The target is a helix-turn-helix transcriptional regulator from Actinotignum urinale.

Target sequence: MTSPLTPEQHVAWALARTVRSRREDLHMSQDDLAFSAGINRSTIQCLENAVSDLKTRVPANPRLHTLFKLADALDLTIGELLKDVEEAYGGPHASIDIEIRRNK

Starting nanobody, numbered sequentially along the chain: EVQLVESGGGQVETGGSLRLSCQASGSIYSFHRMAWFRQRPGKEREFVATIFIRNGLTTYGSSVKGRFTISRDNAKSTVYLQMNSLKPEDTAVYYCYASRGLDPSWGQGTQVTVSS

Here is the predicted structure of the unmutated complex.
């Protein structure tokens, strides 16, 4: 039996899916995204795994300006980047599937 | 609103080259990226190439990588698609595309026909 995801985990996974899906739609590698956004490659890897650190696996919580850098590099407005993140912010009973959602 | 006008389409033999141009009516710096899409007969519109305006990063669809090159001239508000080693399956209407987010501007398209 698995425990329900926390709100922080739901939010982190929604962002991870959005970033990965959009990057792939644009035919960008993680290195391409890192270069375009001015963000370390390891940070992109962590974001796409919904963590702030791969060892501790604390849910990702990027700073506001990091989100704007990602949105610009992914050809999204900040609202478009965060659309599914906002929907995932529904508390501990929100969906726990790892389904990737594009352009919701 | 910004208008996109394609030119440079036409008919060419297999193995030939063409260069498409897309001129924007305003500054291209208002967009995150410009791109080319194409619609082959009986097919859905498909991605060809993108160029990000700020840093010049380019990406390509797998069927054209190595043969097509997207480039830009910021001073002329123009994006180009150099198409080399053309094949009959490259026959399509080619559309210029510009976006800042998920609400793009599209050109009217230019026909490219590659004969055997």
């Amino acid at each position: 039996m698995t425990s329900p995801l926390t709100p922080e985990q739901h939010v982190a996974w929604a962002l991870a899916r959005t970033v990965r899906s959009r990057r792939e739609d644009l035919h960008m590698s993680q290195d391409d995204l890192a270069f375009s956004a001015g963000i370390n490659r390891s940070t992109i890897q962590c974001l796409e795994n919904a963590v702030s650190d791969l060892k501790t696996r604390v849910p990702a919580n990027p700073r506001l300006h990091t989100l704007f850098k990602l949105a610009d590099a992914l050809d999204l407005t900040i609202g478009e980047l965060l659309k599914d993140v906002e929907e995932a912010y529904g508390g501990p009973h929100a969906s726990i599937d790892i389904e990737i959602r594009r352009n919701k | 609103e910004v208008q996109l006008v394609e030119s440079g389409g036409g008919q060419v033999e297999t193995g030939g080259s063409l260069r498409l141009s897309c001129q924007a009516s305003g500054s291209i710096y208002s967009f995150h990226r410009m791109a080319w899409f194409r619609q082959r007969p009986g097919k859905e519109r498909e991605f060809v190439a993108t160029i990000f305006i700020r840093n010049g990063l380019t990406t390509y669809g797998s069927s054209v990588k190595g043969r097509f090159t997207i480039s830009r001239d910021n001073a002329k508000s123009t994006v180009y698609l150099q198409m080399n080693s053309l094949k009959p399956e490259d026959t399509a209407v080619y559309y210029c595309y510009a976006s800042r987010g998920l609400d793009p501007s599209w050109g009217q398209g230019t026909q490219v026909t590659v004969s055997s």

No experiment stands behind these structures or binding outcomes; all are computed predictions.

## Round 1: F52S and L57P

Both mutations lie in the binder's CDR2 loop, where Phe52 rests against target Leu26 and Met28, and Leu57 against target Met28 and Asp32. Our model estimates that the pair greatly diminishes binding, so the starting design remains the parent sequence.

The variant cannot be placed reliably on the target. Serine gives up a large nonpolar surface and proline restricts the backbone, so either could be responsible.

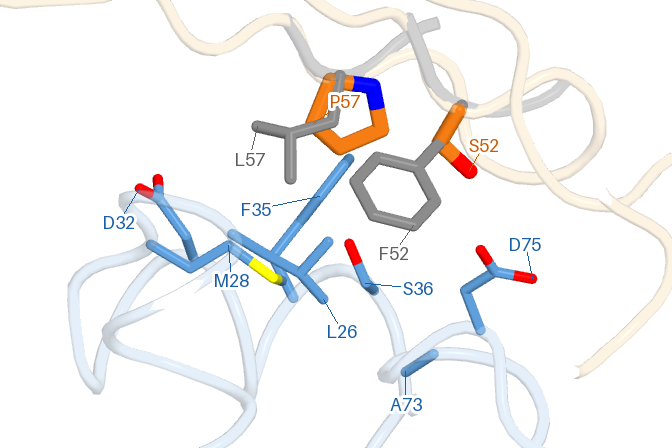
F52S and L57P laid onto the parent's pose near target Leu26, Met28 and Asp32, with old side chains gray, new ones orange and target residues blue. Each close-up shows one of several predicted models, with close polar atoms joined by dashes; the text counts only contacts that most of the models share.

## Round 2: L102I

Binder Leu102, in CDR3, lies against target Leu76 and Glu80 and makes a backbone hydrogen bond to the latter. The prediction places L102I far below the parent sequence, and it is dropped.

No dependable complex emerges. Isoleucine matches leucine in size but branches closer to the backbone, which suggests that shape matters here.

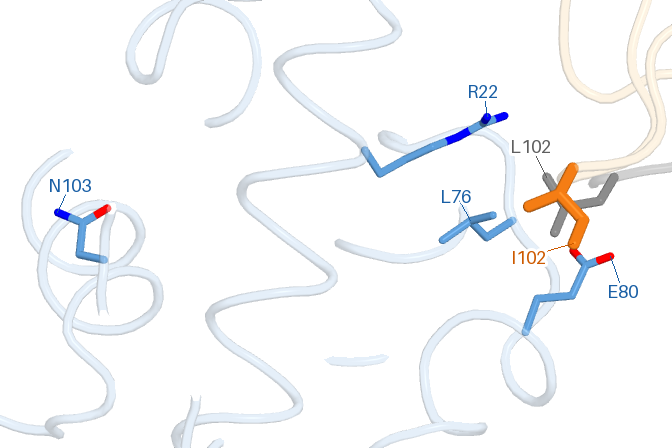
L102I beside target Arg22, Leu76 and Glu80.

## Round 3: L102M

The same binder leucine, next to target Leu76 and Glu80, now becomes methionine. Swap in L102M and the nanobody ends up a much weaker predicted binder, so leucine stays.

The binding geometry is uncertain. Methionine is hydrophobic too, but its flexible, unbranched chain may fit less snugly than leucine's forked tip.

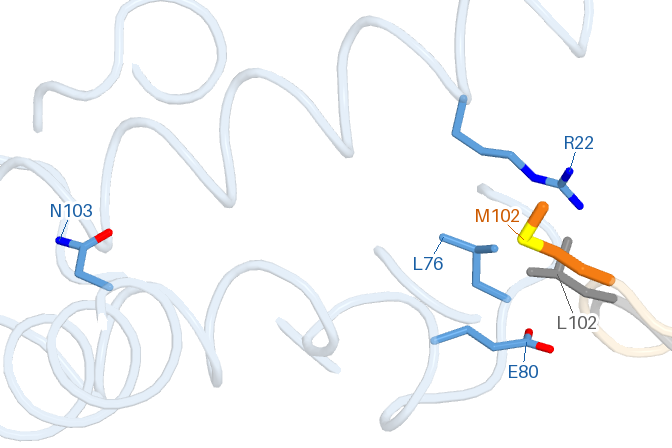
L102M with target Arg22, Leu76 and Glu80.

## Round 4: F52M

This mutation replaces the binder's Phe52 ring, which covers target Leu26 and Met28. The computed expectation is that F52M weakens binding sharply, and it is not kept.

The model finds no convincing placement. Since methionine is also nonpolar, the site probably depends on the broad, rigid face of the ring.

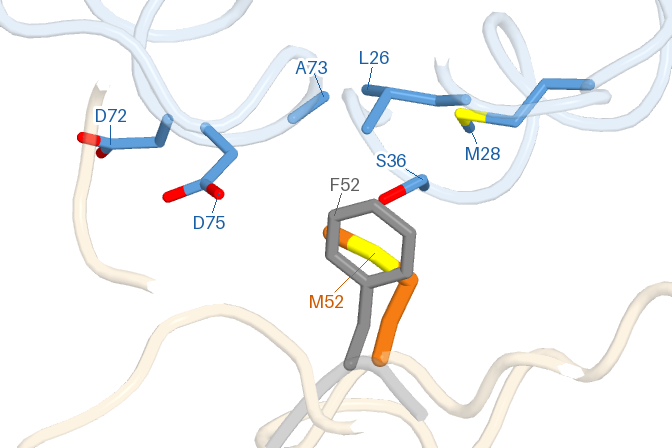
F52M near target Leu26, Met28 and Ala73.

## Round 5: T59H and L102Y

Binder Thr59, in CDR2, hydrogen bonds to the backbone of target Leu26 and touches target His27 and Met28. Binder Leu102 meets target Leu76 and Glu80. By the model's reckoning, the variant with T59H and L102Y is a far weaker binder than the parent sequence, which stands.

Its contacts cannot be read with confidence. Either ring could crowd its site, and histidine may not reproduce threonine's short reach to the target backbone.

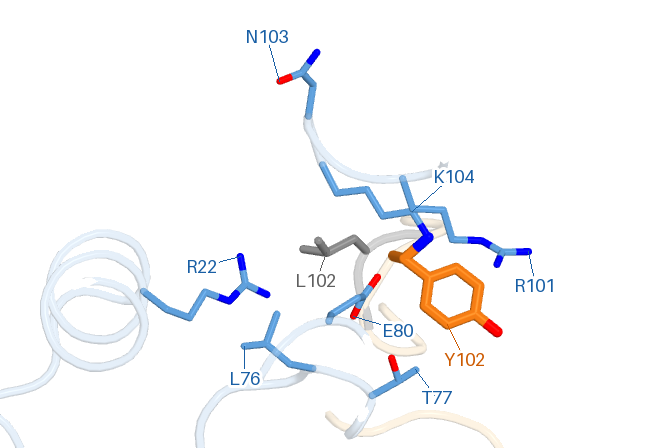
L102Y near target Leu76, Thr77 and Glu80.

## Round 6: T59Y and G101N

Binder Thr59 sits against the target from Leu26 to Met28, while Gly101 in CDR3 hydrogen bonds through its backbone to target Asp75. With T59Y and G101N applied, predicted binding is greatly reduced, and both are discarded.

No trustworthy pose results. Tyrosine may be too bulky, or asparagine may suit CDR3 poorly; the pair does not tell us which.

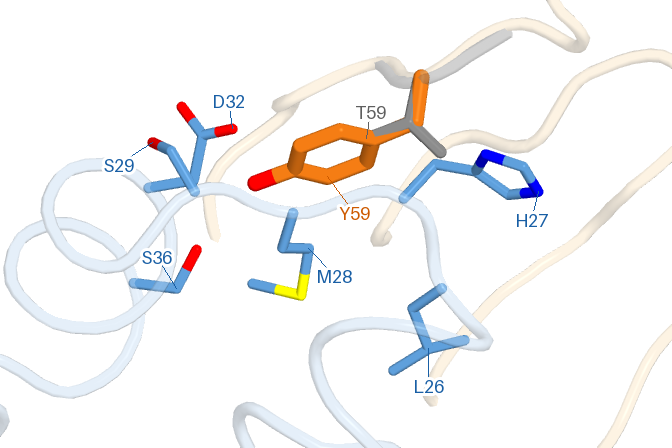
T59Y laid onto the parent's pose beside target Leu26, His27 and Met28.

## Round 7: R54K and G56D

In CDR2, Arg54 only grazes target Asp72, and Gly56 has no lasting contact with the target. Our model estimates that R54K and G56D together boost binding, and this variant becomes the parent sequence.

Neither new residue holds onto the target, so the contacts do not explain the gain. Loop shape or overall charge might contribute, but neither mutation can be credited alone.

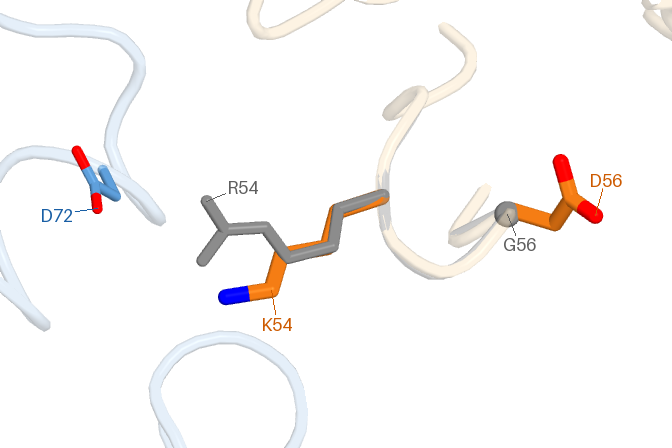
R54K and G56D with target Asp72.

## Round 8: F52W and L102P

Binder Phe52 lies on target Leu26 and Met28, and binder Leu102 on target Leu76 and Glu80. The prediction places F52W with L102P below the parent sequence, so neither is carried forward.

Trp52 keeps both partners and also reaches target Ala73, Leu74 and Asp75. Pro102 touches only target Thr77, losing the hydrogen bond to Glu80, and binder Arg33 leaves target Leu26. Proline has no backbone NH to donate, a plausible cost, although tryptophan's bulk may also hurt.

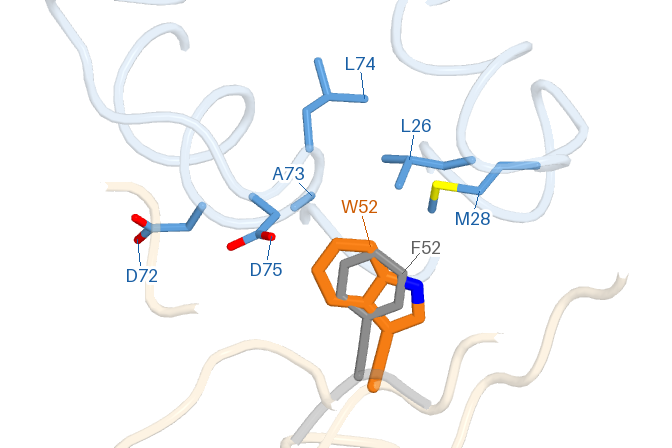
F52W among target Leu26, Met28, Ala73, Leu74 and Asp75.

## Round 9: N55D and L102H

Asn55 in CDR2 leans on target Phe35 and hydrogen bonds to target Ser36, while binder Leu102 contacts target Leu76 and Glu80. Swap in N55D and L102H and the nanobody is predicted to bind far more weakly, so both are rejected.

The model settles on no clear arrangement. Either the added charge or the polar ring in place of leucine could be at fault.

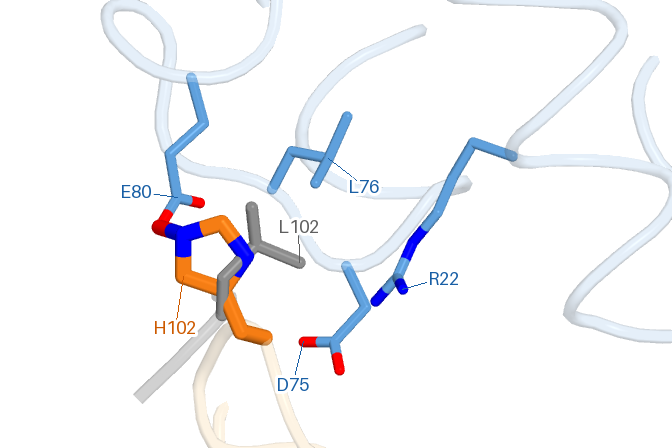
L102H near target Arg22, Asp75, Leu76 and Glu80.

## Round 10: G101K

Binder Gly101 touches the target only through its backbone hydrogen bond to Asp75. The computed expectation is that G101K leaves binding about unchanged, and the parent sequence keeps glycine.

Lys101 retains that bond, adds another from its backbone to target Arg22, lies along target Asp75 and Leu76, and forms a salt bridge with Asp75. Binder His32 and Thr59 gain hydrogen bonds to the target backbone, but His32 loses its bond to Asp75 and binder Arg33 no longer presses against that residue. The gains and losses seem to cancel.

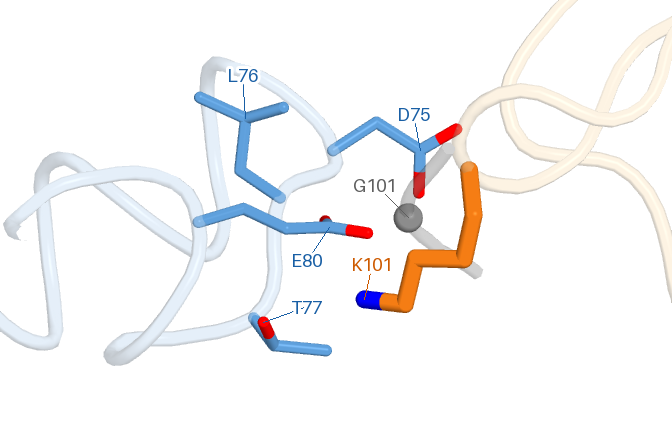
G101K beside target Asp75, Leu76, Thr77 and Glu80.

## Round 11: P104G

Binder Pro104, late in CDR3, makes no persistent contact with the target. By the model's reckoning, the P104G variant is a stronger binder than the parent sequence, and it takes over that role.

Gly104 also stays clear of the target. However, binder His32 now touches and hydrogen bonds to target Asp72, while binder Asp103 comes near the like charge of target Glu80. Glycine's backbone freedom may let the loops settle better, outweighing that repulsion.

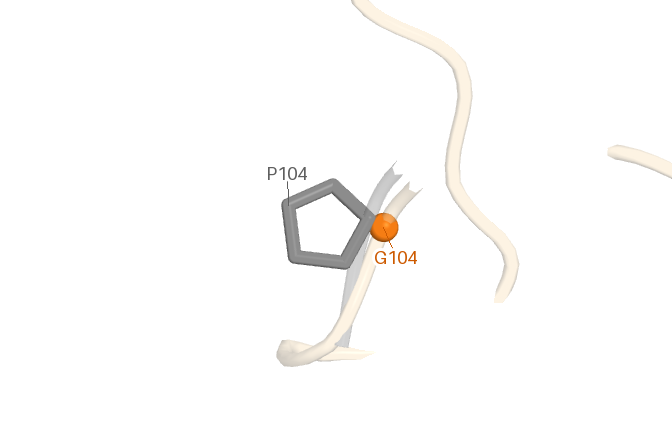
P104G, with no target residue close enough to draw.

## Round 12: K54Q

In the current parent sequence, binder Lys54 just brushes target Ser36. With K54Q applied, predicted binding is roughly maintained, and lysine stays.

Gln54 has no stable partner, though binder Phe52 picks up a contact with target Ala73. A positive charge at this peripheral position appears dispensable.

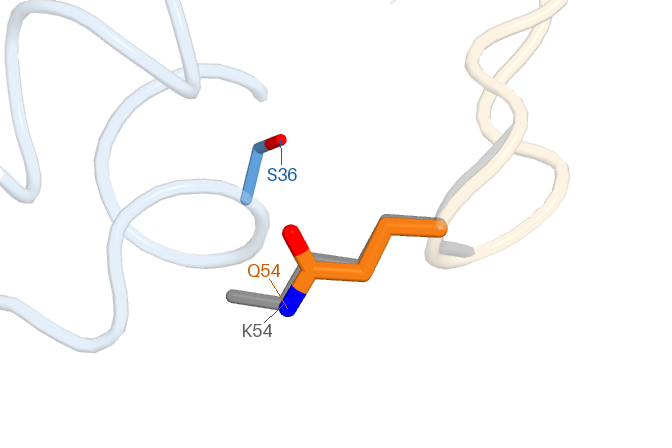
K54Q with target Ser36.

## Round 13: F52L and D103Y

Binder Phe52 covers target Leu26 and Met28, and binder Asp103 sits near target Glu80. Our model estimates that F52L with D103Y severely diminishes binding, and the pair is dropped.

There is no reliable complex to inspect. Losing the ring at position 52 would fit round 4, but the bulky new tyrosine could also interfere.

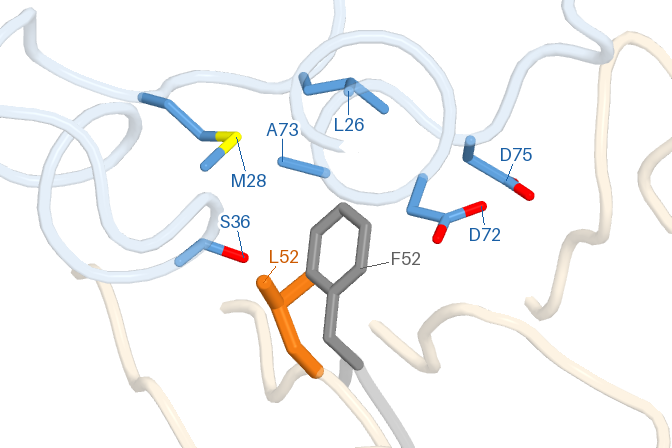
F52L near target Leu26, Met28 and Ala73.

## Round 14: L57R and S99D

Binder Leu57 contacts target Met28 and Asp32, and Ser99 in CDR3 hydrogen bonds to target Asp75. The prediction places L57R with S99D far below the parent sequence, which is retained.

The binder shifts on the target. Arg57 leaves Met28, touches target Phe35 and forms a salt bridge with Asp32, while Asp99 faces the like charge of Asp75. Binder Arg33 and Phe37 gain contacts, but binder His32 loses target Asp72. Repulsion at Asp75 and lost nonpolar packing are both plausible causes, and the new salt bridge evidently does not compensate.

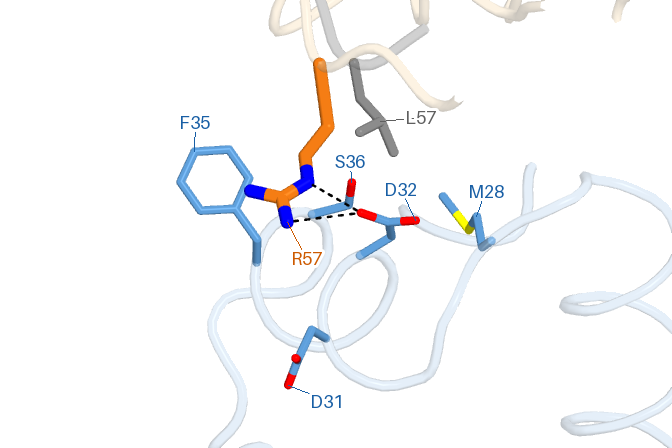
L57R near target Met28, Asp32 and Phe35.

## Round 15: R33N and G101K

Arg33 in CDR1 forms a salt bridge with target Asp75 and rests on target Leu26, close to the like charge of target Arg22. Binder Gly101 also bonds to Asp75. Swap in R33N and G101K and the modelled binder ends up far weaker, so neither is kept.

Its placement is unresolved. Because G101K alone is about neutral, albeit in an earlier parent sequence, R33N is the likelier cause: asparagine is short and cannot form the salt bridge.

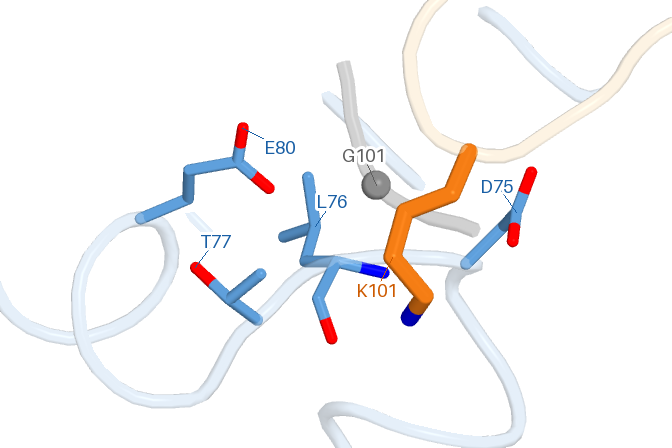
G101K with target Asp75, Leu76, Thr77 and Glu80.

## Round 16: S99L

Binder Ser99 offers its hydroxyl to target Asp75. The computed expectation is that S99L greatly weakens binding, so serine remains.

No credible pose is found. Leucine probably both removes the hydrogen bond and pushes nonpolar bulk against a charged group.

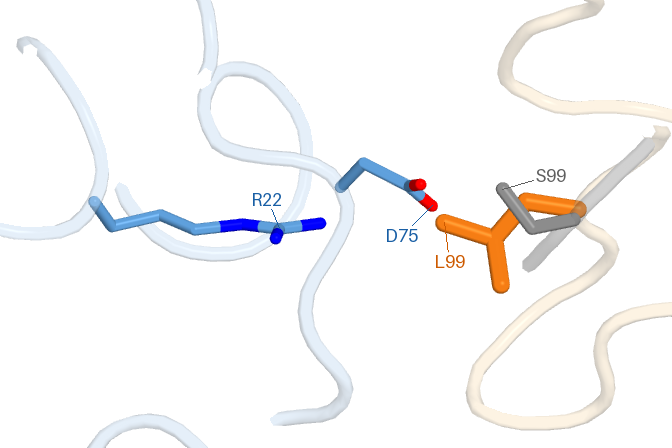
S99L laid onto the parent's pose beside target Arg22 and Asp75.

## Round 17: N55D

Binder Asn55, which touches target Phe35 and hydrogen bonds to target Ser36, now changes alone. By the model's reckoning, the N55D variant is a far weaker binder than the parent sequence, and it is set aside.

Its position on the target is uncertain. Aspartate has nearly the same shape, so the likely problem is the lost amide donor or a negative charge near target Phe35 and Asp32. This mutation might also suffice to explain round 9.

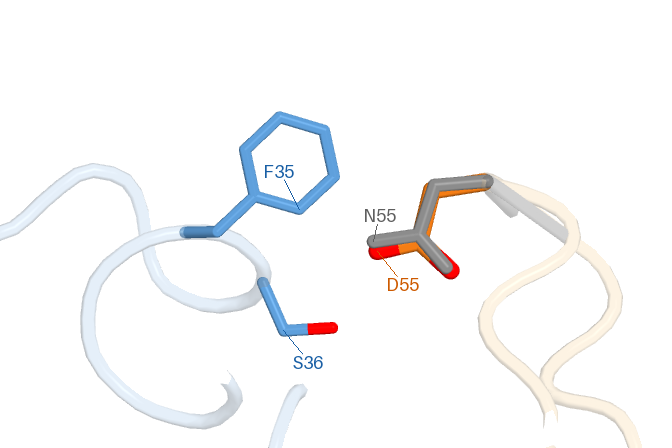
N55D laid onto the parent's pose beside target Phe35 and Ser36.

## What this target wants from a binder

The best design carries R54K, G56D and P104G. It is predicted to bind far better than the start, with moderate confidence in the modelled interface.

Final sequence: EVQLVESGGGQVETGGSLRLSCQASGSIYSFHRMAWFRQRPGKEREFVATIFIKNDLTTYGSSVKGRFTISRDNAKSTVYLQMNSLKPEDTAVYYCYASRGLDGSWGQGTQVTVSS

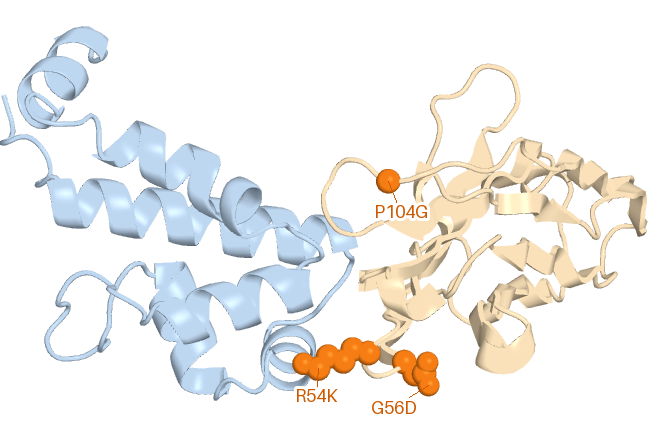
The final complex, with the target pale blue, the binder pale orange and the side chains that differ from the start as orange spheres.

The predictions favor hydrogen bond donors and positive charge around target Asp75, supplied by binder His32, Arg33, a small polar Ser99 and the backbone of residue 101. Leucine at 99 fares badly, as do pairs that put an acid there or remove Arg33. An extra lysine at 101 brings no clear benefit.

Along target Leu26 to Met28, they favor the aromatic Phe52, nonpolar Leu57 and compact, hydrogen-bonding Thr59 of the binder, with framework Phe47 against target His27. The evidence for 57 and 59 comes only from paired mutations, and His32 and Phe47 are never varied. They also favor a neutral amide at binder position 55, facing target Phe35 and Ser36, and leucine at 102, facing target Leu76 and Glu80.

Even mild-looking replacements at these contacts, such as F52M, N55D, L102I and L102M, are predicted to be costly and are best avoided. The predicted gains come from loop positions with little or no target contact, changed while the main contact residues are kept.